Shaping a nanobody against a Nocardiopsis DUF3558 protein

The starting design is a 113-residue nanobody (VHH) that lays all three CDR loops against a largely β-strand face of its target, a DUF3558 domain-containing protein from Nocardiopsis.

Target sequence: MRGPGWAATAAAVVLVGGCSGEVELADRDSIDQFGVPALDLDAEHPCDLVPDATAVELGILHEDGSGSAQSDGNCYFTNRVDASVDVRVDRFDEDLATESAVAATVSAAFSGAEGREFASVEGYPGFTTAFPDSCDLLVATSDEHELFVQVSADDACDTAVEVARTVIANSPES

Starting nanobody: QVQLQESGGGLVQAGGSLRLSCAASGNTYSFFNVGWYRQAPGKEREFVAAISGRGSTEYADSVKGRFTISRDNAKNTVYLQMNSLKPEDTAVYYCASGALRYWGQGTQVTVSS

Here is the predicted structure of the unmutated complex.
Amino acid sequence: MRGPGWAATAAAVVLVGGCSGEVELADRDSIDQFGVPALDLDAEHPCDLVPDATAVELGILHEDGSGSAQSDGNCYFTNRVDASVDVRVDRFDEDLATESAVAATVSAAFSGAEGREFASVEGYPGFTTAFPDSCDLLVATSDEHELFVQVSADDACDTAVEVARTVIANSPES
Amino acid sequence: QVQLQESGGGLVQAGGSLRLSCAASGNTYSFFNVGWYRQAPGKEREFVAAISGRGSTEYADSVKGRFTISRDNAKNTVYLQMNSLKPEDTAVYYCASGALRYWGQGTQVTVSS
């Protein structure tokens, strides 16, 4: 695949001139290194991450407030016309062969996989991956958790970022 | 976390067909948008085909008309039907999901001339 939307995008990482004092994004493994507080996301009640009224405003839930459902740690939203969204929180635990959710997110964001773009959401590190008519977004919100948003919609990646922004803005600090 | 397992690879003569499978287990909600990628020795991994959770598909130009991606959501499985295979299709084929965070271990496809 060689479409225009799949061209490698130069990371927004600015390599400050000289050889000293450089801070590489790929070396970060802690949420503190992004200047944002760790968030306390509710992995067990993912539908609470986006209140129904907010989901209606975002265009991902039907106007009557119906169309959300929880299953197996995932919350599904739909406006029953042209948008659906799945939201969940992935927890990193001792059984994973990774140092932290932050390290895993940064490593994946810069892995060079086609369609993947680094995304900063309210200062939190993440990445989008574009698919036909949809977009996946992962955002590290602490050393232990990633927010996962899947969107099927027009402008799906923009919607995914707006959903993540909403979750982050309404989440308590841990 | 979702675990992905590819199967169905093998050795086939040029002009032949193979069907690859990508089966998901574990937390399968990350198995929604799925892509097939391939990597030949000494080359970078390249996109082959993708299918969204709603069934929309996209193909690399090099495989259009020869490969078909499909899904069976009841089995949490995505398929890649590969017809009219060419020696240049020889590669390890990988499936990926969850914003391409989750990858299978790959299955070898070898097309002899």
């Amino acid at each position: 695949m060689r479409g225009p939307g799949w061209a490698a995008t130069a990371a927004a990482v600015v390599l400050v001139g000289g050889c000293s004092g450089e801070v590489e994004l790929a070396d970060r493994d802690s949420i503190d290194q992004f200047g944002v507080p760790a968030l306390d996301l509710d992995a067990e009640h993912p539908c609470d991450l986006v209140p129904d009224a907010t989901a209606v405003e975002l265009g991902i839930l039907h106007e009557d407030g119906s169309g959300s459902a929880q299953s197996d740690g995932n919350c599904y939203f739909t406006n029953r016309v042209d948008a659906s969204v799945d939201v969940r929180v992935d927890r990193f635990d001792e059984d994973l062969a990774t140092e932290s959710a932050v390290a895993a997110t940064v490593s994946a964001a810069f892995s060079g996989a086609e369609g993947r773009e680094f995304a900063s959401v309210e200062g939190y590190p993440g990445f989008t991956t574009a698919f036909p008519d949809s977009c996946d977004l992962l955002v590290a919100t602490s050393d232990e958790h990633e927010l996962f948003v899947q969107v099927s919609a027009d402008d799906a990646c923009d919607t995914a970022v707006e959903v993540a922004r909403t979750v982050i803005a309404n989440s308590p600090e841990s | 976390q979702v675990q992905l397992q590819e199967s169905g690879g093998g050795l086939v003569q040029a002009g032949g067909s193979l069907r690859l499978s990508c089966a998901a287990s574990g937390n399968t909600y990350s198995f929604f948008n799925v892509g097939w990628y391939r990597q030949a020795p000494g080359k970078e991994r390249e996109f082959v085909a993708a299918i969204s959770g709603r069934g929309s598909t996209e193909y690399a130009d090099s495989v259009k008309g020869r490969f078909t991606i499909s899904r069976d959501n009841a089995k949490n499985t995505v398929y890649l039907q590969m017809n009219s295979l060419k020696p240049e299709d020889t590669a390890v084929y990988y499936c990926a999901s969850g914003a391409l965070r989750y990858w299978g271990q790959g299955t070898q496809v070898t097309v002899s001339s």

Numbering runs sequentially along each chain and follows no antibody scheme. All structures and binding effects here are computed, not measured, and may be mistaken.

In CDR1, N33 hydrogen-bonds to target S134 and D136. In CDR2, A50 rests on target F131, while S52 and S56 hydrogen-bond to target D133. CDR3 offers its backbone to the target's strands, and its R101 forms a salt bridge with target E146. Each candidate mutates the template, meaning the best design so far, which is replaced only when a candidate outranks it.

1. In this run, F31S with F32N appears to boost predicted binding. Of these CDR1 phenylalanines, F31 has no steady contact and F32 lies against target Q150. The new S31 grazes target D86 and Q150, N32 grazes Q150, and binder Y29 gains packing on target Y76. Small polar residues may suit this polar patch better, though neither mutation can be credited separately. This becomes the template.

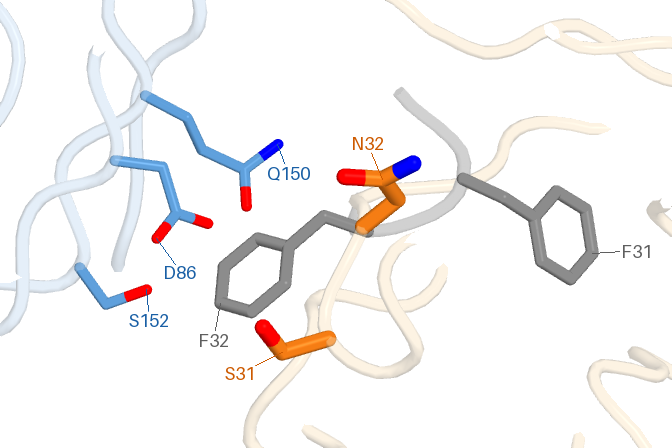
F31S and F32N near target D86, Q150 and S152, with old side chains gray, new ones orange and target residues blue. Only one of the repeated predictions is pictured each time, with dashes for its possible hydrogen bonds; a bond that most other predictions lack is treated as absent in the text.

2. Consider T57G with R101G, which is predicted to worsen binding greatly. In the template, T57 of CDR2 only brushes target P132, whereas R101 packs against target F92 and L138 and pairs with E146. The candidate cannot be placed with confidence. Losing the arginine is the likelier cause, although glycines could also loosen both loops.

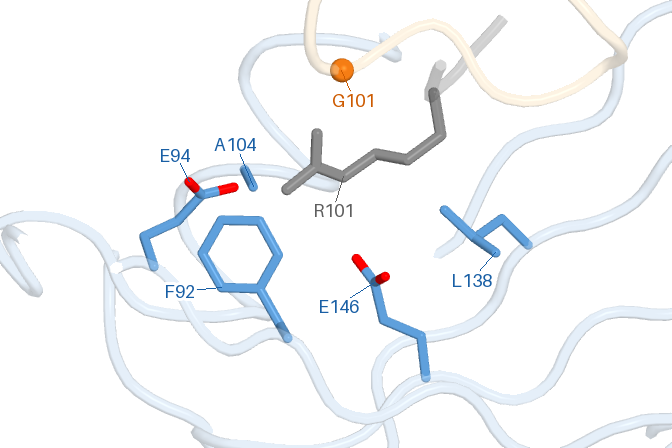
R101G laid onto the earlier pose, near target F92, L138 and E146.

3. Relative to the template, S56L makes the modelled interaction weaker. Serine both packs against and hydrogen-bonds to target D133; leucine keeps only the packing. CDR1 gains contacts with target R88 and Q150, while packing on Y76 and R116 is lost. An acidic loop residue probably prefers a hydroxyl partner to a hydrocarbon.

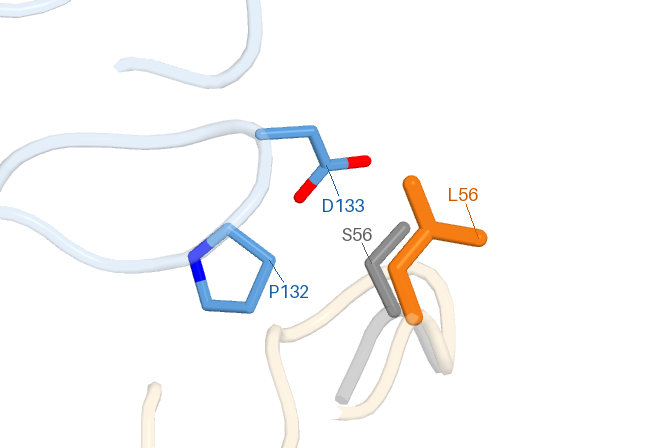
S56L beside target P132 and D133.

4. With A99G and L100F, the binder is expected to hold the target about as firmly. In CDR3, glycine gives up alanine's packing on target F127, D136 and F148, but its backbone now bonds to R116 and T129 as well as D136. F100 keeps leucine's contact with target T129, reaches F131, and trades packing on R116 for a backbone hydrogen bond. Gains and losses may cancel, and the template stays.

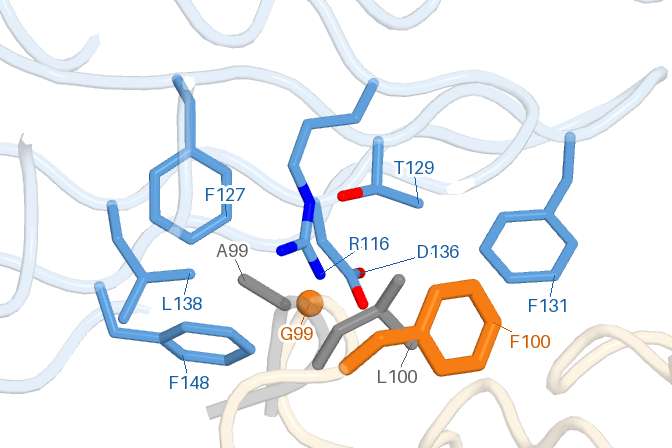
A99G and L100F among target R116, F127, T129, F131 and D136.

5. S31I with N32F is worth a look, because it sharply impairs predicted binding. Residues that lightly touch target D86 and Q150 become bulky and hydrophobic, and no reliable pose emerges. This fits a polar preference here, but the starting design docks with F32, so that ring alone need not prevent docking.

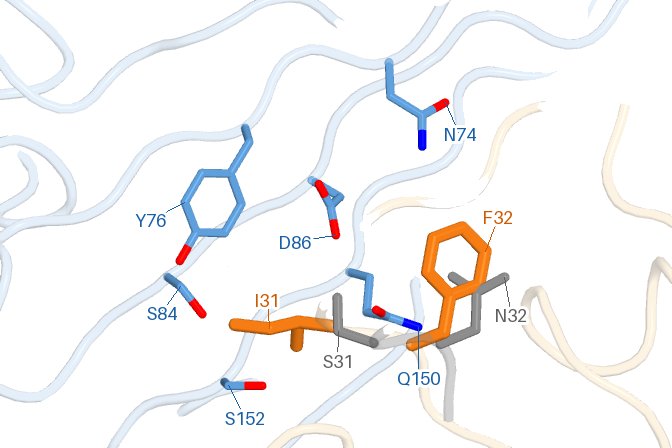
S31I and N32F near target N74, D86 and Q150.

6. By this run's predictions, S52R with E58S appears to compromise binding severely. In the template's CDR2, S52 hydrogen-bonds to target D133 and E58 lies against P132. The candidate has no dependable pose. Arginine might seem a natural partner for D133, but it may not fit in serine's space, and the shortening at 58 could matter too.

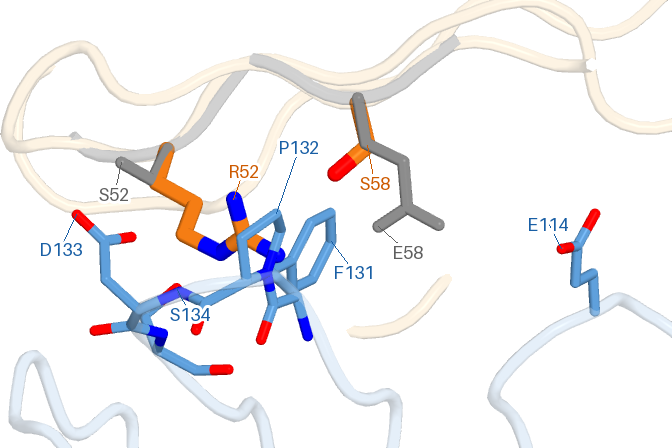
S52R and E58S laid onto the earlier pose, by target P132, D133 and S134.

7. Consider N32F with R54G, which tends to worsen binding in the model. N32 only skims target Q150, but R54 of CDR2 packs against target D82 and S152 and hydrogen-bonds to their backbones. Glycine has no side chain to do this, and the pose becomes uncertain. With phenylalanine also back at 32, the cause cannot be assigned.

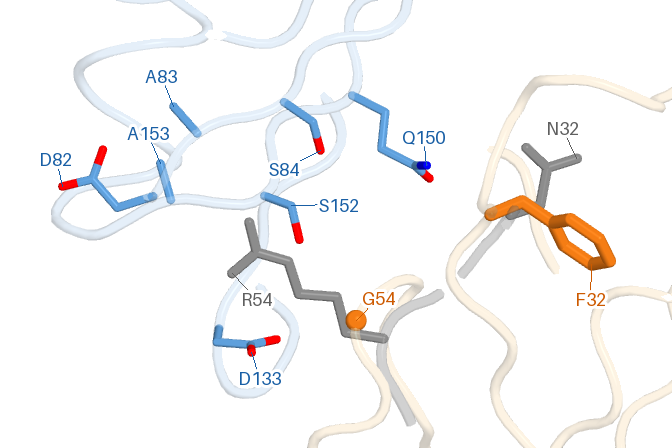
R54G and N32F near target D82, Q150 and S152.

8. Against the template, R54M makes the predicted interaction weaker. Methionine still lies on target S152 but loses D82 and the hydrogen bonds to target backbone. Elsewhere, binder S31 gains a backbone bond to target Q150, and binder Y29 leaves target Y76. Length alone seems insufficient at 54; the guanidinium group probably matters.

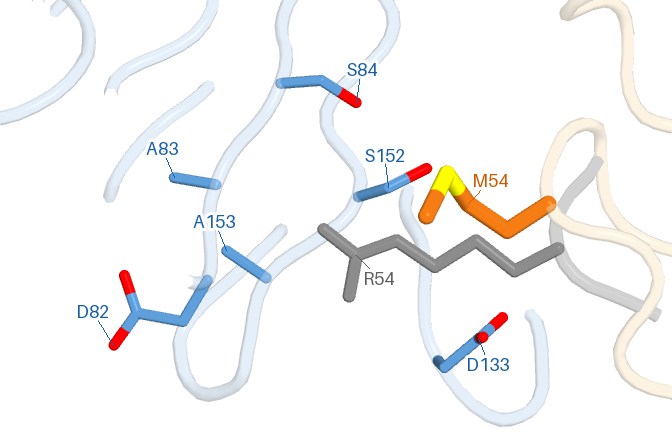
R54M beside target D82 and S152.

9. With A50I, the binder is predicted to grip the target less firmly. Alanine and isoleucine both pack on target F131, so the contacts do not explain the loss. A branched side chain may crowd that ring.

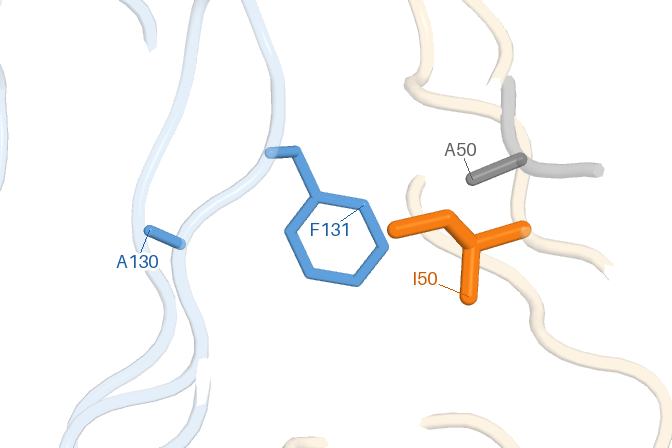
A50I against target A130 and F131.

10. N33R is worth examining, because it greatly improves predicted binding. Arginine keeps asparagine's packing on target F131 and D136 and its hydrogen bond to S134, while the bond to D136 becomes a salt bridge. The pose shifts: binder S31 now bonds to target N74, binder N32 to target R88, and framework F47 meets target F131. Contacts with target Y76 and S152 fall away, as does binder S52's bond to target D133. Charge pairing beside an aromatic ring plausibly anchors the new arrangement, which becomes the template.

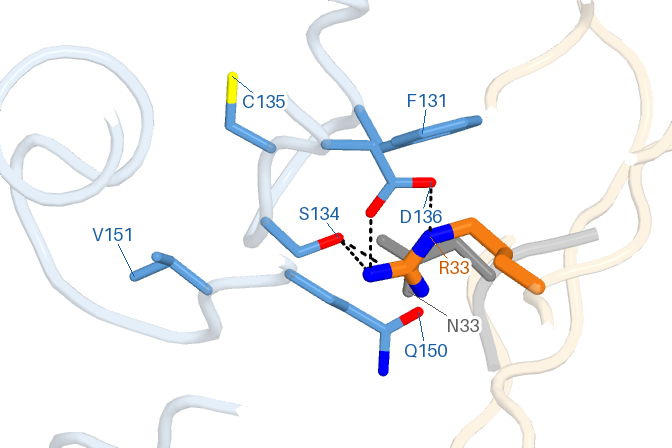
N33R among target F131, S134, D136 and Q150.

11. In this run, S52W with E58Y appears to damage predicted binding badly. S52 now has no steady contact, but E58 packs on target P132 and D133 and hydrogen-bonds to S134 and the D133 backbone, despite the like charge nearby. The aromatic pair yields no trustworthy pose, perhaps because it crowds this loop or disrupts those bonds.

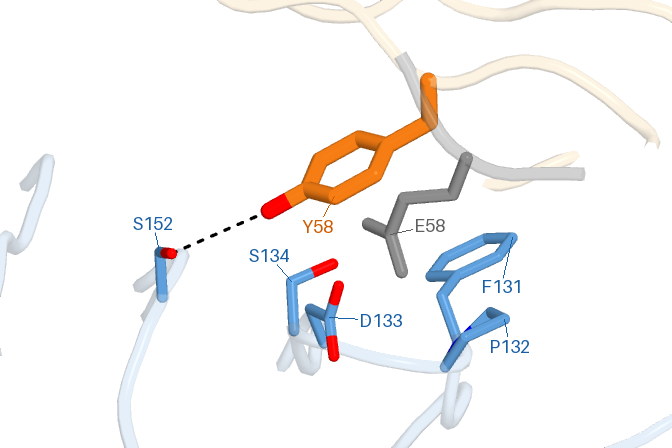
E58Y by target P132, D133 and S134.

12. Consider T28N with A99G, which is predicted to improve binding. In CDR1, T28 has no steady contact, whereas N28 packs on target R88 and hydrogen-bonds to D90. G99 surrenders packing on target F127, L138 and F148, and its backbone bond moves from R116 to T129. Binder R33, F47 and W103 also shed some contact. The asparagine's new reach is an appealing explanation, but neither mutation is tested alone. Both enter the template.

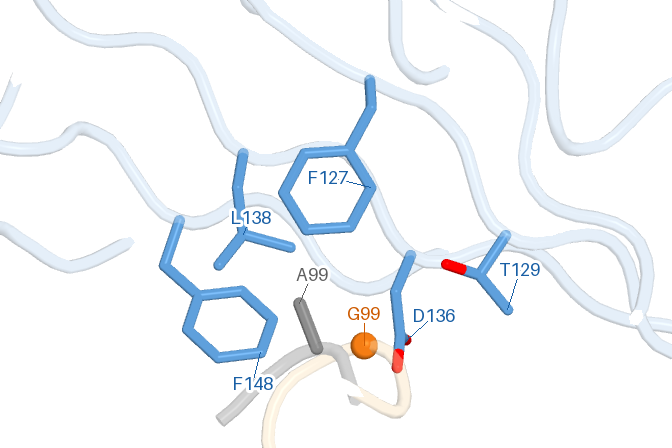
A99G near target F127, T129, L138 and F148.

13. Compared with the template, R54Y with R101N makes the modelled interaction far weaker. In the current pose, R54 lies on target Y76 and forms a salt bridge with D86, while R101 rests on the helix at target A104 and A108 and pairs with E146. No convincing pose survives, plausibly because both charge pairs are removed together.

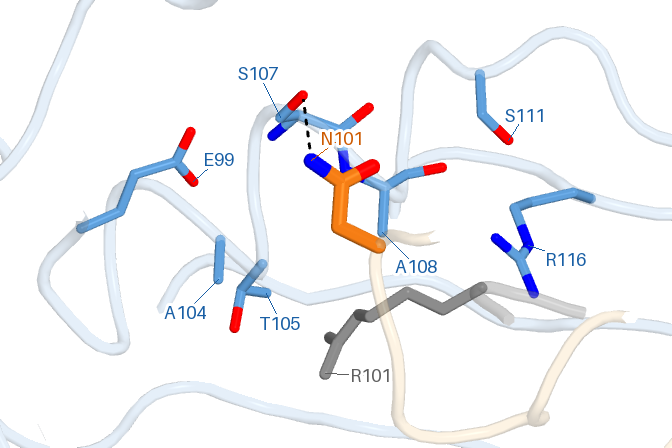
R101N near target A104, T105 and A108.

14. With N32T and R33L, the binder is expected to hold the target much less firmly. N32 hydrogen-bonds to target R88, and R33 engages target F131, S134, D136 and Q150. The model cannot settle on a pose. Leucine can pair with neither the serine nor the aspartate, making it the main suspect, though threonine may contribute.

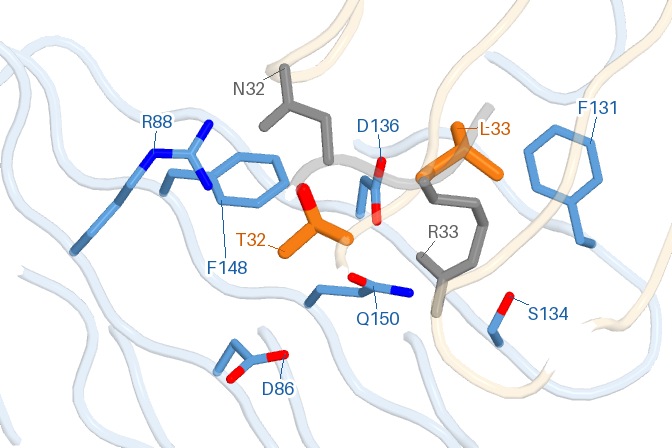
N32T and R33L near target R88, F131, S134 and D136.

15. A50V with G99H is worth a look, because it impairs predicted binding. Valine packs on target F131, which alanine only grazes. Histidine replaces glycine's backbone bond to target T129 with a bond to D90 and packing on L138 and F148. Meanwhile, binder S31 loses its bonds to target N74 and Q150, and binder R33 rearranges around target Q150 and D136. The added bulk may displace CDR1.

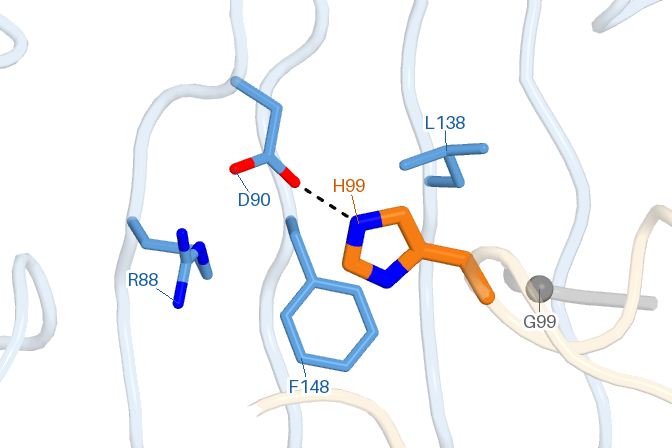
G99H near target D90, L138 and F148, with the old binder laid onto the new pose.

16. According to this run's predictions, A50K with L100Y appears to compromise binding heavily. A50 sits at the edge of target F131, while L100 packs on target T129 and F131 and bonds to R116 through its backbone. The candidate finds no secure pose. Phenylalanine is tolerated at 100 in candidate 4, which points toward the lysine, although that pose differs and tyrosine adds a hydroxyl.

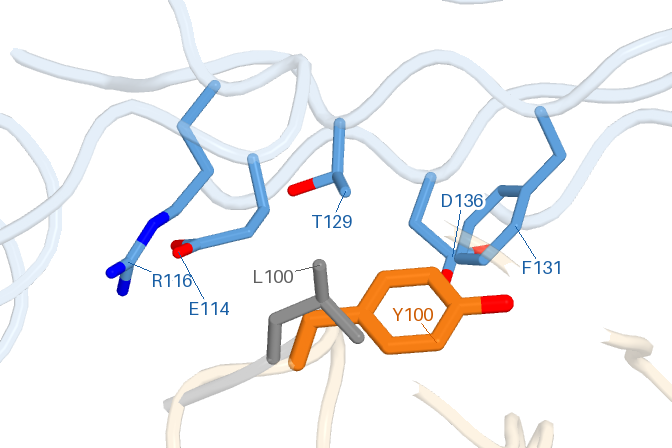
L100Y laid onto the earlier pose, near target R116, T129 and F131.

The best design is candidate 12, carrying T28N, F31S, F32N, N33R and A99G. Its interface is confidently modelled, and its predicted binding is far better than that of the starting design.

Final nanobody: QVQLQESGGGLVQAGGSLRLSCAASGNNYSSNRVGWYRQAPGKEREFVAAISGRGSTEYADSVKGRFTISRDNAKNTVYLQMNSLKPEDTAVYYCASGGLRYWGQGTQVTVSS

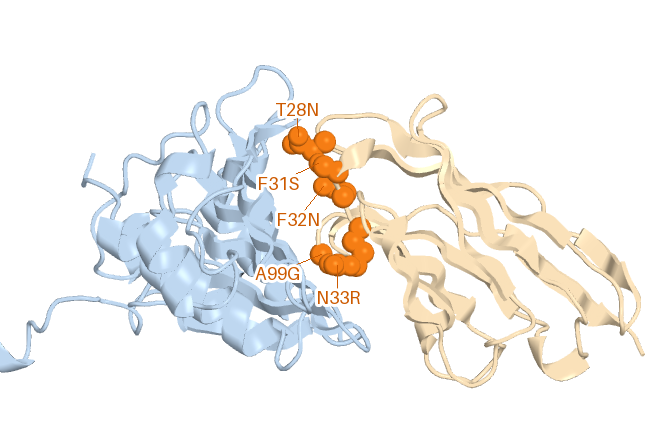
The final complex, with the target pale blue, the binder pale orange and side chains that differ from the start as orange spheres.

For this target, the predictions favor arginines facing its acidic residues: binder R33 at target D136, R54 at D86 and R101 at E146. Position 33 has the clearest support, while the case for 101 rests on paired mutations. They also favor modest polar side chains at binder 28, 31 and 32, which bond to target D90, N74 and R88 respectively. Target F131 is best met by binder F47, L100 and R33, with alanine left at 50. Binder E58 holds the target's P132–S134 loop, a small residue at 99 lets the CDR3 backbone meet the target's strands, and framework Y37, R45 and W103 cover target E114. The changes to avoid are removing those arginines, adding bulk at 50 or 52, and swapping polar residues for hydrophobic ones at 31, 32 or 56.